# Minibinder mutations against a GRAM domain-containing protein

The target is a GRAM domain-containing protein from an Acidobacteriota bacterium.

Target sequence: MLFLILKTVMQAVGDSMGSMIAVEFPEGEVLMQEPKTTFMGQKSNELAQASEDGGLVLTRDGLHFVPSSSGMSLTIPVDRISNLSTPRRFLGKSKTFELLQVDFKSEDGIDDSAAFTVSNPKSWLQAIQSVMG

Starting binder: MSLEERLASMSEAEFAEYMAKNREEVMALLASSDKAEVKRLIKENSEERRSIRIEYYSLKAAQAA

A model of the two together, with the target as the first chain:
């Protein structure tokens, strides 16, 4: 069911990302989700620097970033993840809280990294490790 | 050209763009649909999009082997 008429605009952002995730991933596929995440960038990104808002979703096949606007999505297949960490810095950007950092191999076999804000970085790290085997 | 042939020729960036364009179209359709149609569109599209994603990465893994 869509929301009550009077609250539609105030909840559009959260519902919009929730709807994007629901369209992208069948309900039973989503192992963990963070509807309000900030993508801190990607080490190999030629246009790096700008942070981007979106959602983060874990499925059995990988970790997925879904941008809330016209940005690019990122999918990191589980078999390409090489390391997980929870630093406070990524690509020269510092936070007062820990981030989730994922180190992985690109499709070309080159080392790459991405980082995300999540509500509980340790829980995310453990969830991703459980899918890695 | 078949969907399989198109997917096999895409880089990850091209695949992401392909999937994003389709998602934008579906989201626009949801915004103008009634409750029953929204449920149907979500179910049908999420299942199809998962199938396409699994096929894409399977094709890429086969190419890397």
């Amino acid at each position: 069911m869509l929301f009550l008429i009077l609250k539609t605009v105030m909840q559009a952002v959260g519902d919009s990302m929730g709807s994007m995730i629901a369209v992208e991933f069948p309900e039973g596929e989503v192992l963990m989700q963070e509807p309000k995440t900030t993508f801190m960038g990607q080490k190999s990104n030629e246009l790096a620097q700008a942070s981007e808002d979106g959602g983060l979703v874990l499925t059995r096949d990988g970790l997925h970033f879904v941008p809330s606007s016209s940005g690019m999505s990122l999918t990191i297949p589980v078999d390409r993840i090489s390391n997980l960490s929870t630093p406070r810095r990524f690509l020269g950007k510092s936070k007062t809280f820990e981030l989730l950092q994922v180190d992985f191999k690109s499709e070309d076999g080159i080392d790459d990294s991405a980082a995300f804000t999540v509500s509980n970085p340790k829980s995310w790290l453990q969830a991703i490790q459980s899918v890695m085997g | 050209m078949s969907l399989e042939e198109r997917l096999a020729s895409m880089s990850e960036a091209e695949f992401a763009e392909y999937m994003a364009k389709n998602r934008e179209e579906v989201m626009a359709l949801l915004a103008s649909s009634d409750k029953a149609e929204v449920k149907r569109l979500i179910k049908e599209n999420s299942e199809e999009r998962r199938s396409i994603r699994i096929e894409y990465y399977s094709l890429k893994a086969a190419q890397a082997a």

All structures and effects described here come from computer prediction, and none has been confirmed by experiment.

## Helix 2 and its target partners

Problem: With the starting binder as the parent, what does M19K in helix 2 do?

Solution: The mutant is expected to be a much stronger binder and becomes the parent. M19 only grazes target E24, whereas K19 hydrogen-bonds to target S73 and T75. Lysine's long chain and terminal amine probably suit these strand hydroxyls. Elsewhere, binder N45 gains a hydrogen bond to the backbone of target V23, while binder M27 and R49 lose contact with target M20 and V23, respectively.

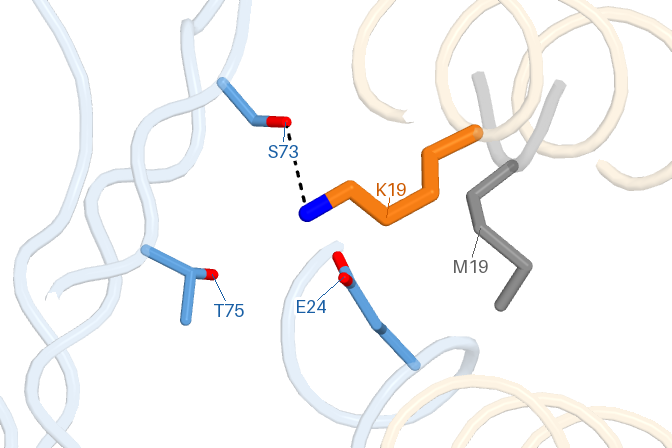
M19K with target E24, S73 and T75, showing the old side chain in gray, the new in orange and target residues in blue. The close-ups each come from a single predicted structure, whose polar contacts are dashed; some don't hold up in repeat predictions, and the text doesn't count them.

Problem: How does the binder respond to E12D, also in helix 2?

Solution: A much weaker binder is expected, so E12 stays. This glutamate forms a salt bridge with target R80 and lies against target E107, making a backbone hydrogen bond there despite their like charges. The mutant cannot be placed reliably on the target. Aspartate keeps the charge but is one carbon shorter, which suggests that reach matters.

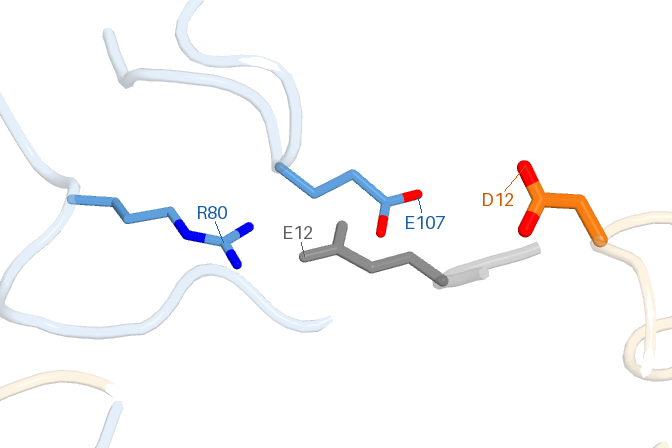
E12D overlaid on the parent's pose, with target R80 and E107.

Problem: What follows from A16I, one helical turn along?

Solution: The mutant is expected to bind more weakly and is dropped. A16 rests against target M72, but I16 only skims target S73. Binder Y56 and K60 gain contacts with target E107, while the hydrogen bonds from K19 to target T75 and from N45 to target V23 disappear. The branched side chain may shift the helix out of position.

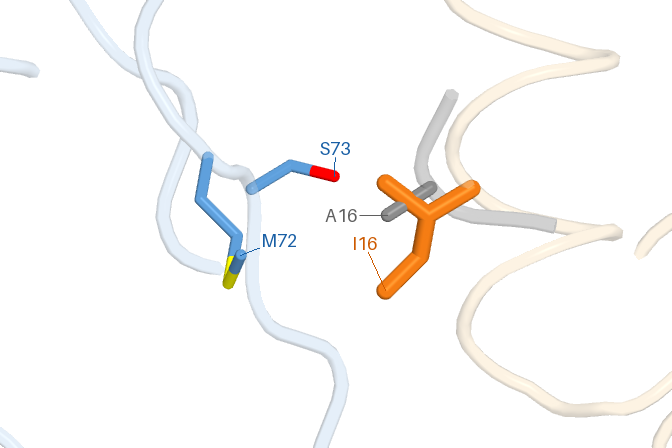
A16I with target M72 and S73.

Problem: What happens with K19S in the binder?

Solution: Weaker binding is expected, and the parent keeps K19. The hydrogen bonds to target S73 and T75 give way to a faint touch on target E24. Serine can donate a hydrogen bond but seems too short to reach the strand. Added contacts from binder R23 and M27 do not compensate.

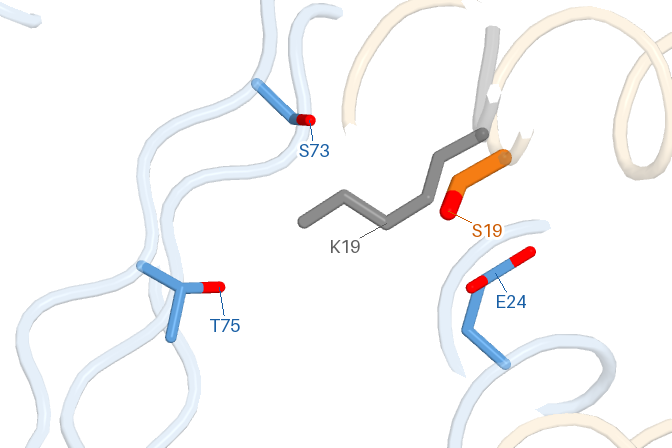
K19S with target E24, S73 and T75.

Problem: How does V26Y, further along helix 2, compare with the parent?

Solution: It is expected to be a far weaker binder and is discarded. V26 makes a nonpolar contact with target V23, while the tyrosine mutant has no dependable modelled position. A broad, rigid ring may not fit against this target helix.

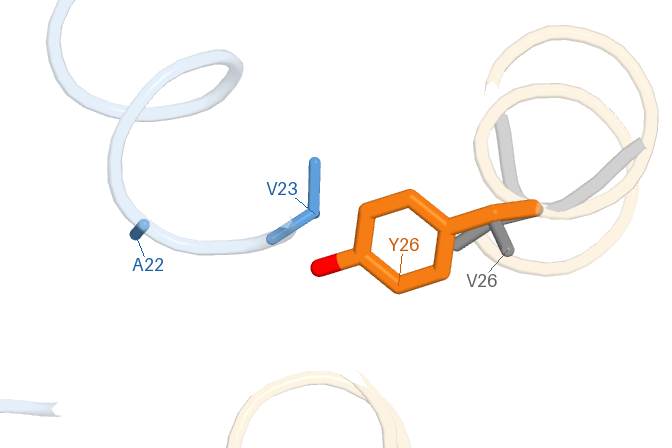
V26Y overlaid on the parent's pose, with target A22 and V23.

## Helix 3 and the target's V23 to E29 stretch

Problem: What is the effect of S46A in the binder's helix 3?

Solution: Expected binding is about the same, and S46 is retained. Both residues nestle against target V23, F25 and P26, and both hydrogen-bond to V23 backbone to backbone. That bond needs no side-chain hydroxyl, which likely explains why another small residue serves equally well.

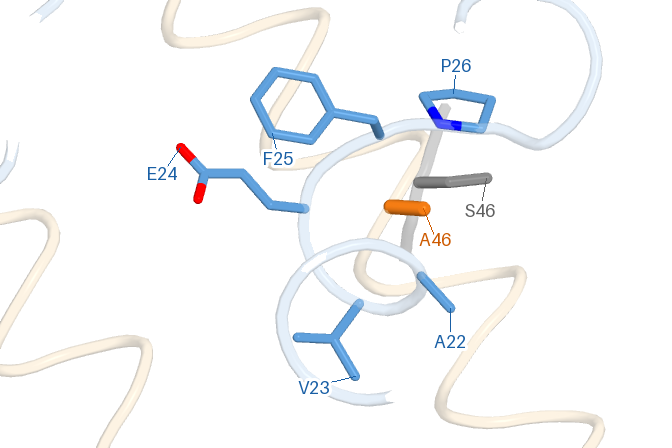
S46A with target A22, V23, E24, F25 and P26.

Problem: What does the charge reversal R53E do to the binder?

Solution: The result is expected to be a much weaker binder, so R53 remains. The arginine lies against target F25 and H64 and forms salt bridges with target E29 and D61. No trustworthy complex emerges for the mutant. Glutamate would face two acids, probably turning attraction into repulsion.

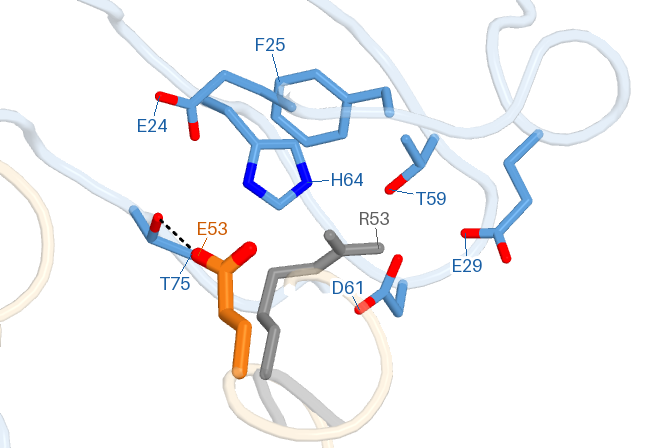
R53E with target residues including F25, E29, D61 and H64.

Problem: How does the binder fare with R50L, a turn earlier?

Solution: Expected binding falls sharply, and the mutation is left behind. R50 runs along target P26 and E29 and pairs its charge with E29. The leucine mutant's placement is uncertain, but this shorter, neutral side chain cannot form that salt bridge, a plausible reason for the drop.

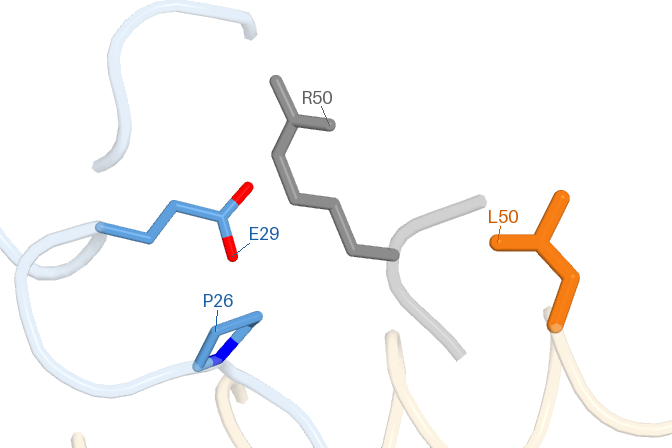
R50L overlaid on the parent's pose, with target P26 and E29.

## Contact sites and neighbors on both helices

Problem: What comes of E24Q/V26M in the binder's helix 2?

Solution: This mutant is expected to be a stronger binder, and both mutations pass into the new parent. Binder position 24 has no lasting target contact as either residue. M26 meets target V23 as valine did, while binder R23 gains contact with target V66 and M27 regains target M20. Flexible methionine may fit where tyrosine seemingly does not, and losing an acid may suit an acidic target surface. Neither mutation is tested alone, so the credit cannot be divided.

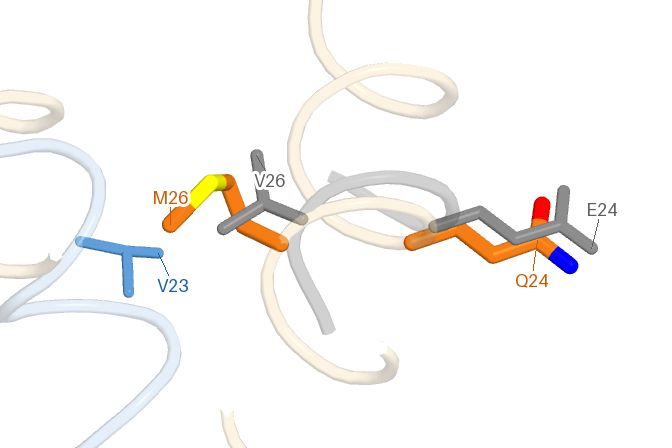
E24Q/V26M with target V23.

Problem: What does S51R in helix 3 do to this parent?

Solution: No real change in binding is expected, and S51 stays. Neither serine nor arginine keeps a steady contact with the target. Although it sits beside binder R50, the added positive charge apparently finds no partner.

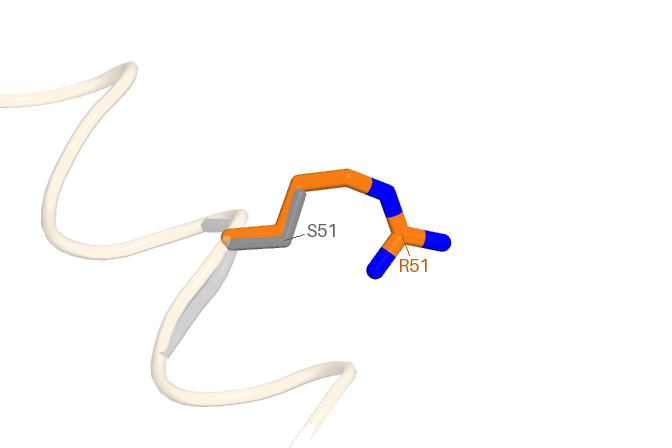
S51R, with no target residue near enough to be drawn.

Problem: How does the binder respond to E12K/K19E in helix 2?

Solution: It is expected to be a much weaker binder, and neither mutation is kept. K12 forms a salt bridge with target E107, but the bridge to target R80 is gone. E19 trades the parent's hydrogen bond to target T75 for one to S73 and brings its charge close to target E24. In helix 3, R53 loses target D61 and H64, and I54 also loses D61. Either reversal could be responsible, and the new salt bridge does not rescue the pair.

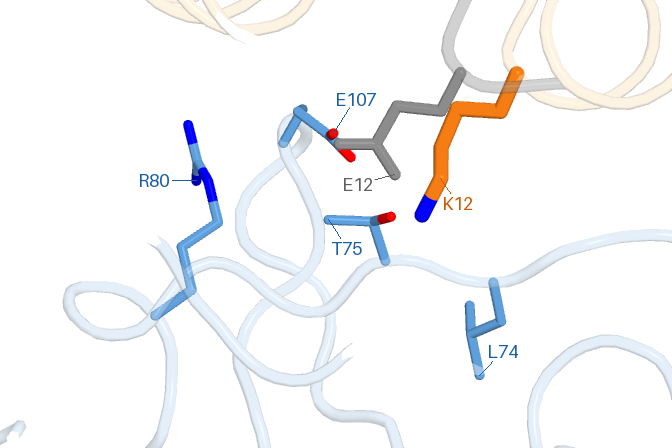
E12K with target L74, T75, R80 and E107.

Problem: What is the outcome of K19Q/M27A in the same helix?

Solution: A weaker binder is expected, leaving the parent in place. Q19 lacks lysine's hydrogen bond to target T75 and only brushes S73. M27 covers target S19 and M20, whereas A27 scarcely reaches M20. Binder M26 and L30 make new contacts with that target helix, but N45 loses its hydrogen bond to target V23 and S46 loses target F25. Both shorter side chains give up contacts, so either may contribute.

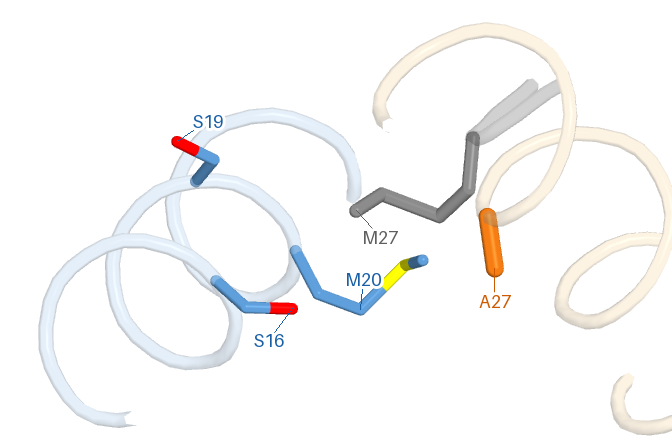
M27A with target S16, S19 and M20.

Problem: What happens with A13R/E47V, one mutation in each of binder helices 2 and 3?

Solution: The mutant is expected to bind about as well as the parent, which is retained. Position 13 only grazes target M72, and position 47 only grazes target P26, before and after. Such marginal sites seem to tolerate quite different chemistry, although opposing effects could cancel.

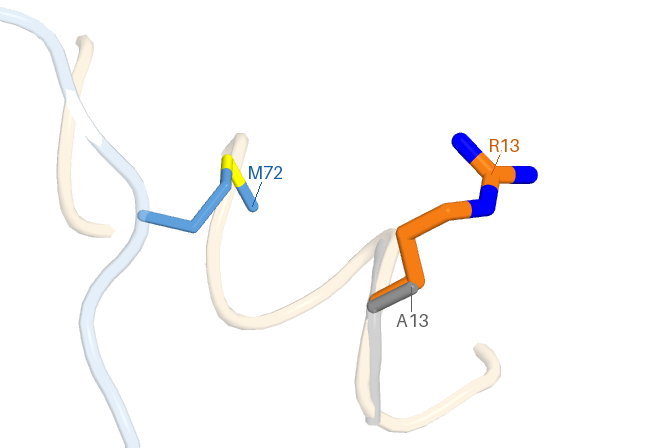
A13R with target M72.

## Helix 3 and its target partners

Problem: How does R50F/I54R affect the binder?

Solution: Binding is expected to be weaker, so the pair is dropped. F50 still lies against target P26 and E29 but cannot form the salt bridge. I54 contacts target D61, whereas R54 holds no steady contact despite its complementary charge. The result agrees with R50L in suggesting that position 50 benefits from a positive charge, though I54R may share the blame.

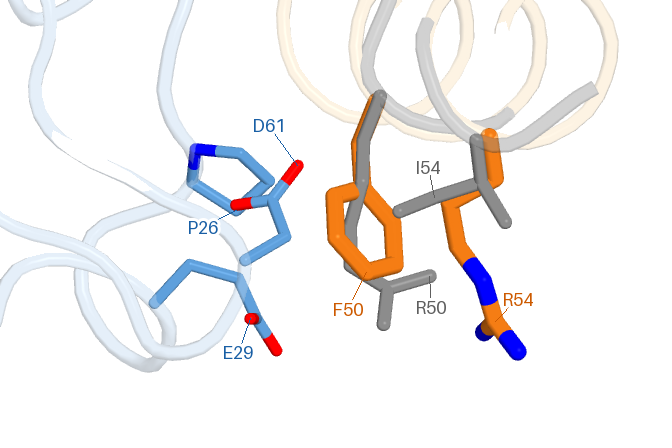
R50F/I54R with target P26, E29 and D61.

Problem: What does the binder mutation L41I do?

Solution: The mutant is expected to be a weaker binder, and L41 stays. Leucine has no steady target contact, and isoleucine touches target V23 only lightly, so local contacts do not explain the result. Further away, binder K19 switches from target T75 to S73. Binder R23 loses its salt bridge with target E24 and its contact with V66, instead hydrogen-bonding to the backbone of target P67 and S69. The change in branching may subtly reposition the helices.

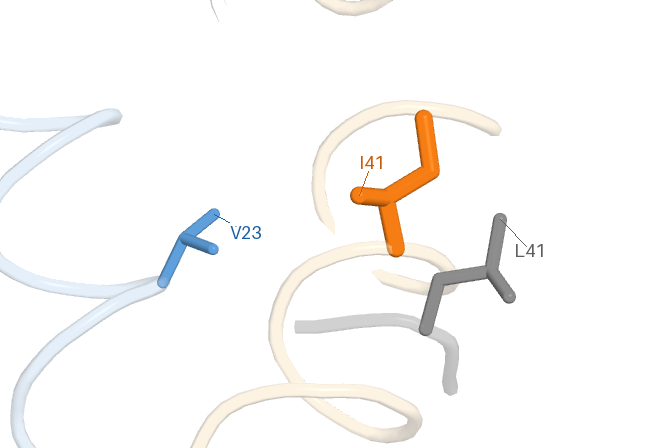
L41I with target V23.

## The target's R80 and E107 patch

Problem: What is the effect of E12N in the binder's helix 2?

Solution: A far weaker binder is expected, and E12 is kept. The parent's glutamate engages target R80 and E107, while the mutant has no reliable modelled arrangement. Asparagine removes the like charge beside E107, but it is shorter and cannot form the salt bridge with R80. Together with E12D, this suggests that the site needs glutamate's length, and probably its charge too.

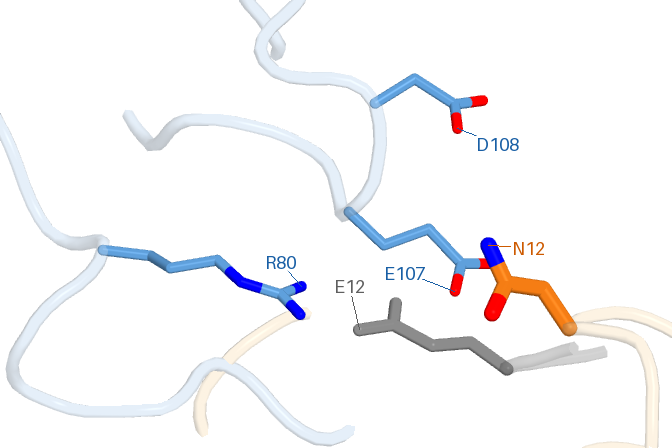
E12N overlaid on the parent's pose, with target R80, E107 and D108.

## What the target wants from a binder

The best design carries M19K/E24Q/V26M. It has a confidently predicted interface and is expected to be a much stronger binder than the starting design.

Final binder: MSLEERLASMSEAEFAEYKAKNRQEMMALLASSDKAEVKRLIKENSEERRSIRIEYYSLKAAQAA

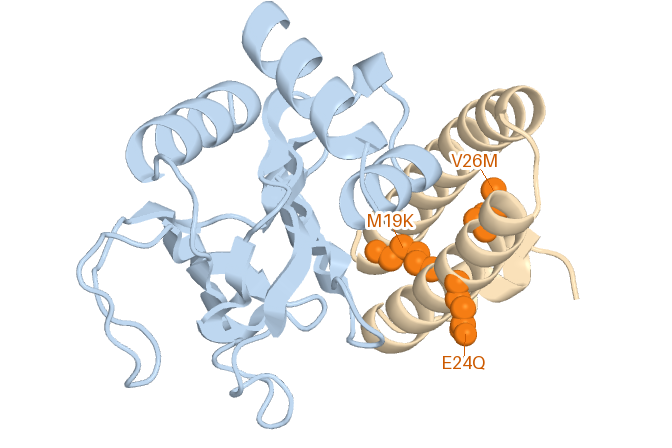
The whole final complex, with the target pale blue, the binder pale orange and side chains that differ from the start as orange spheres.

The predictions favor long, charged side chains at four binder positions: glutamate at 12 for target R80, lysine at 19 for target T75, arginine at 50 for target E29, and arginine at 53 for target E29 and D61. Binder R23 adds a salt bridge with target E24, though it is never mutated.

Between these sites, the predictions favor a close, largely nonpolar fit. Binder position 16 suits alanine beside target M72, and position 46 accepts serine or alanine against target V23, F25 and P26. Methionines at binder positions 26 and 27 cover target V23, S19 and M20, although neither methionine's contribution is isolated. Binder I42, N45, R49 and Y57 also make contacts, but their preferences are untested.

The changes to avoid, by these predictions, are shortening the four charged side chains or removing or reversing their charges, and placing isoleucine at binder position 16 or 41 or tyrosine at 26. The mutations tried at marginal binder positions 13, 47 and 51 bring no expected gain.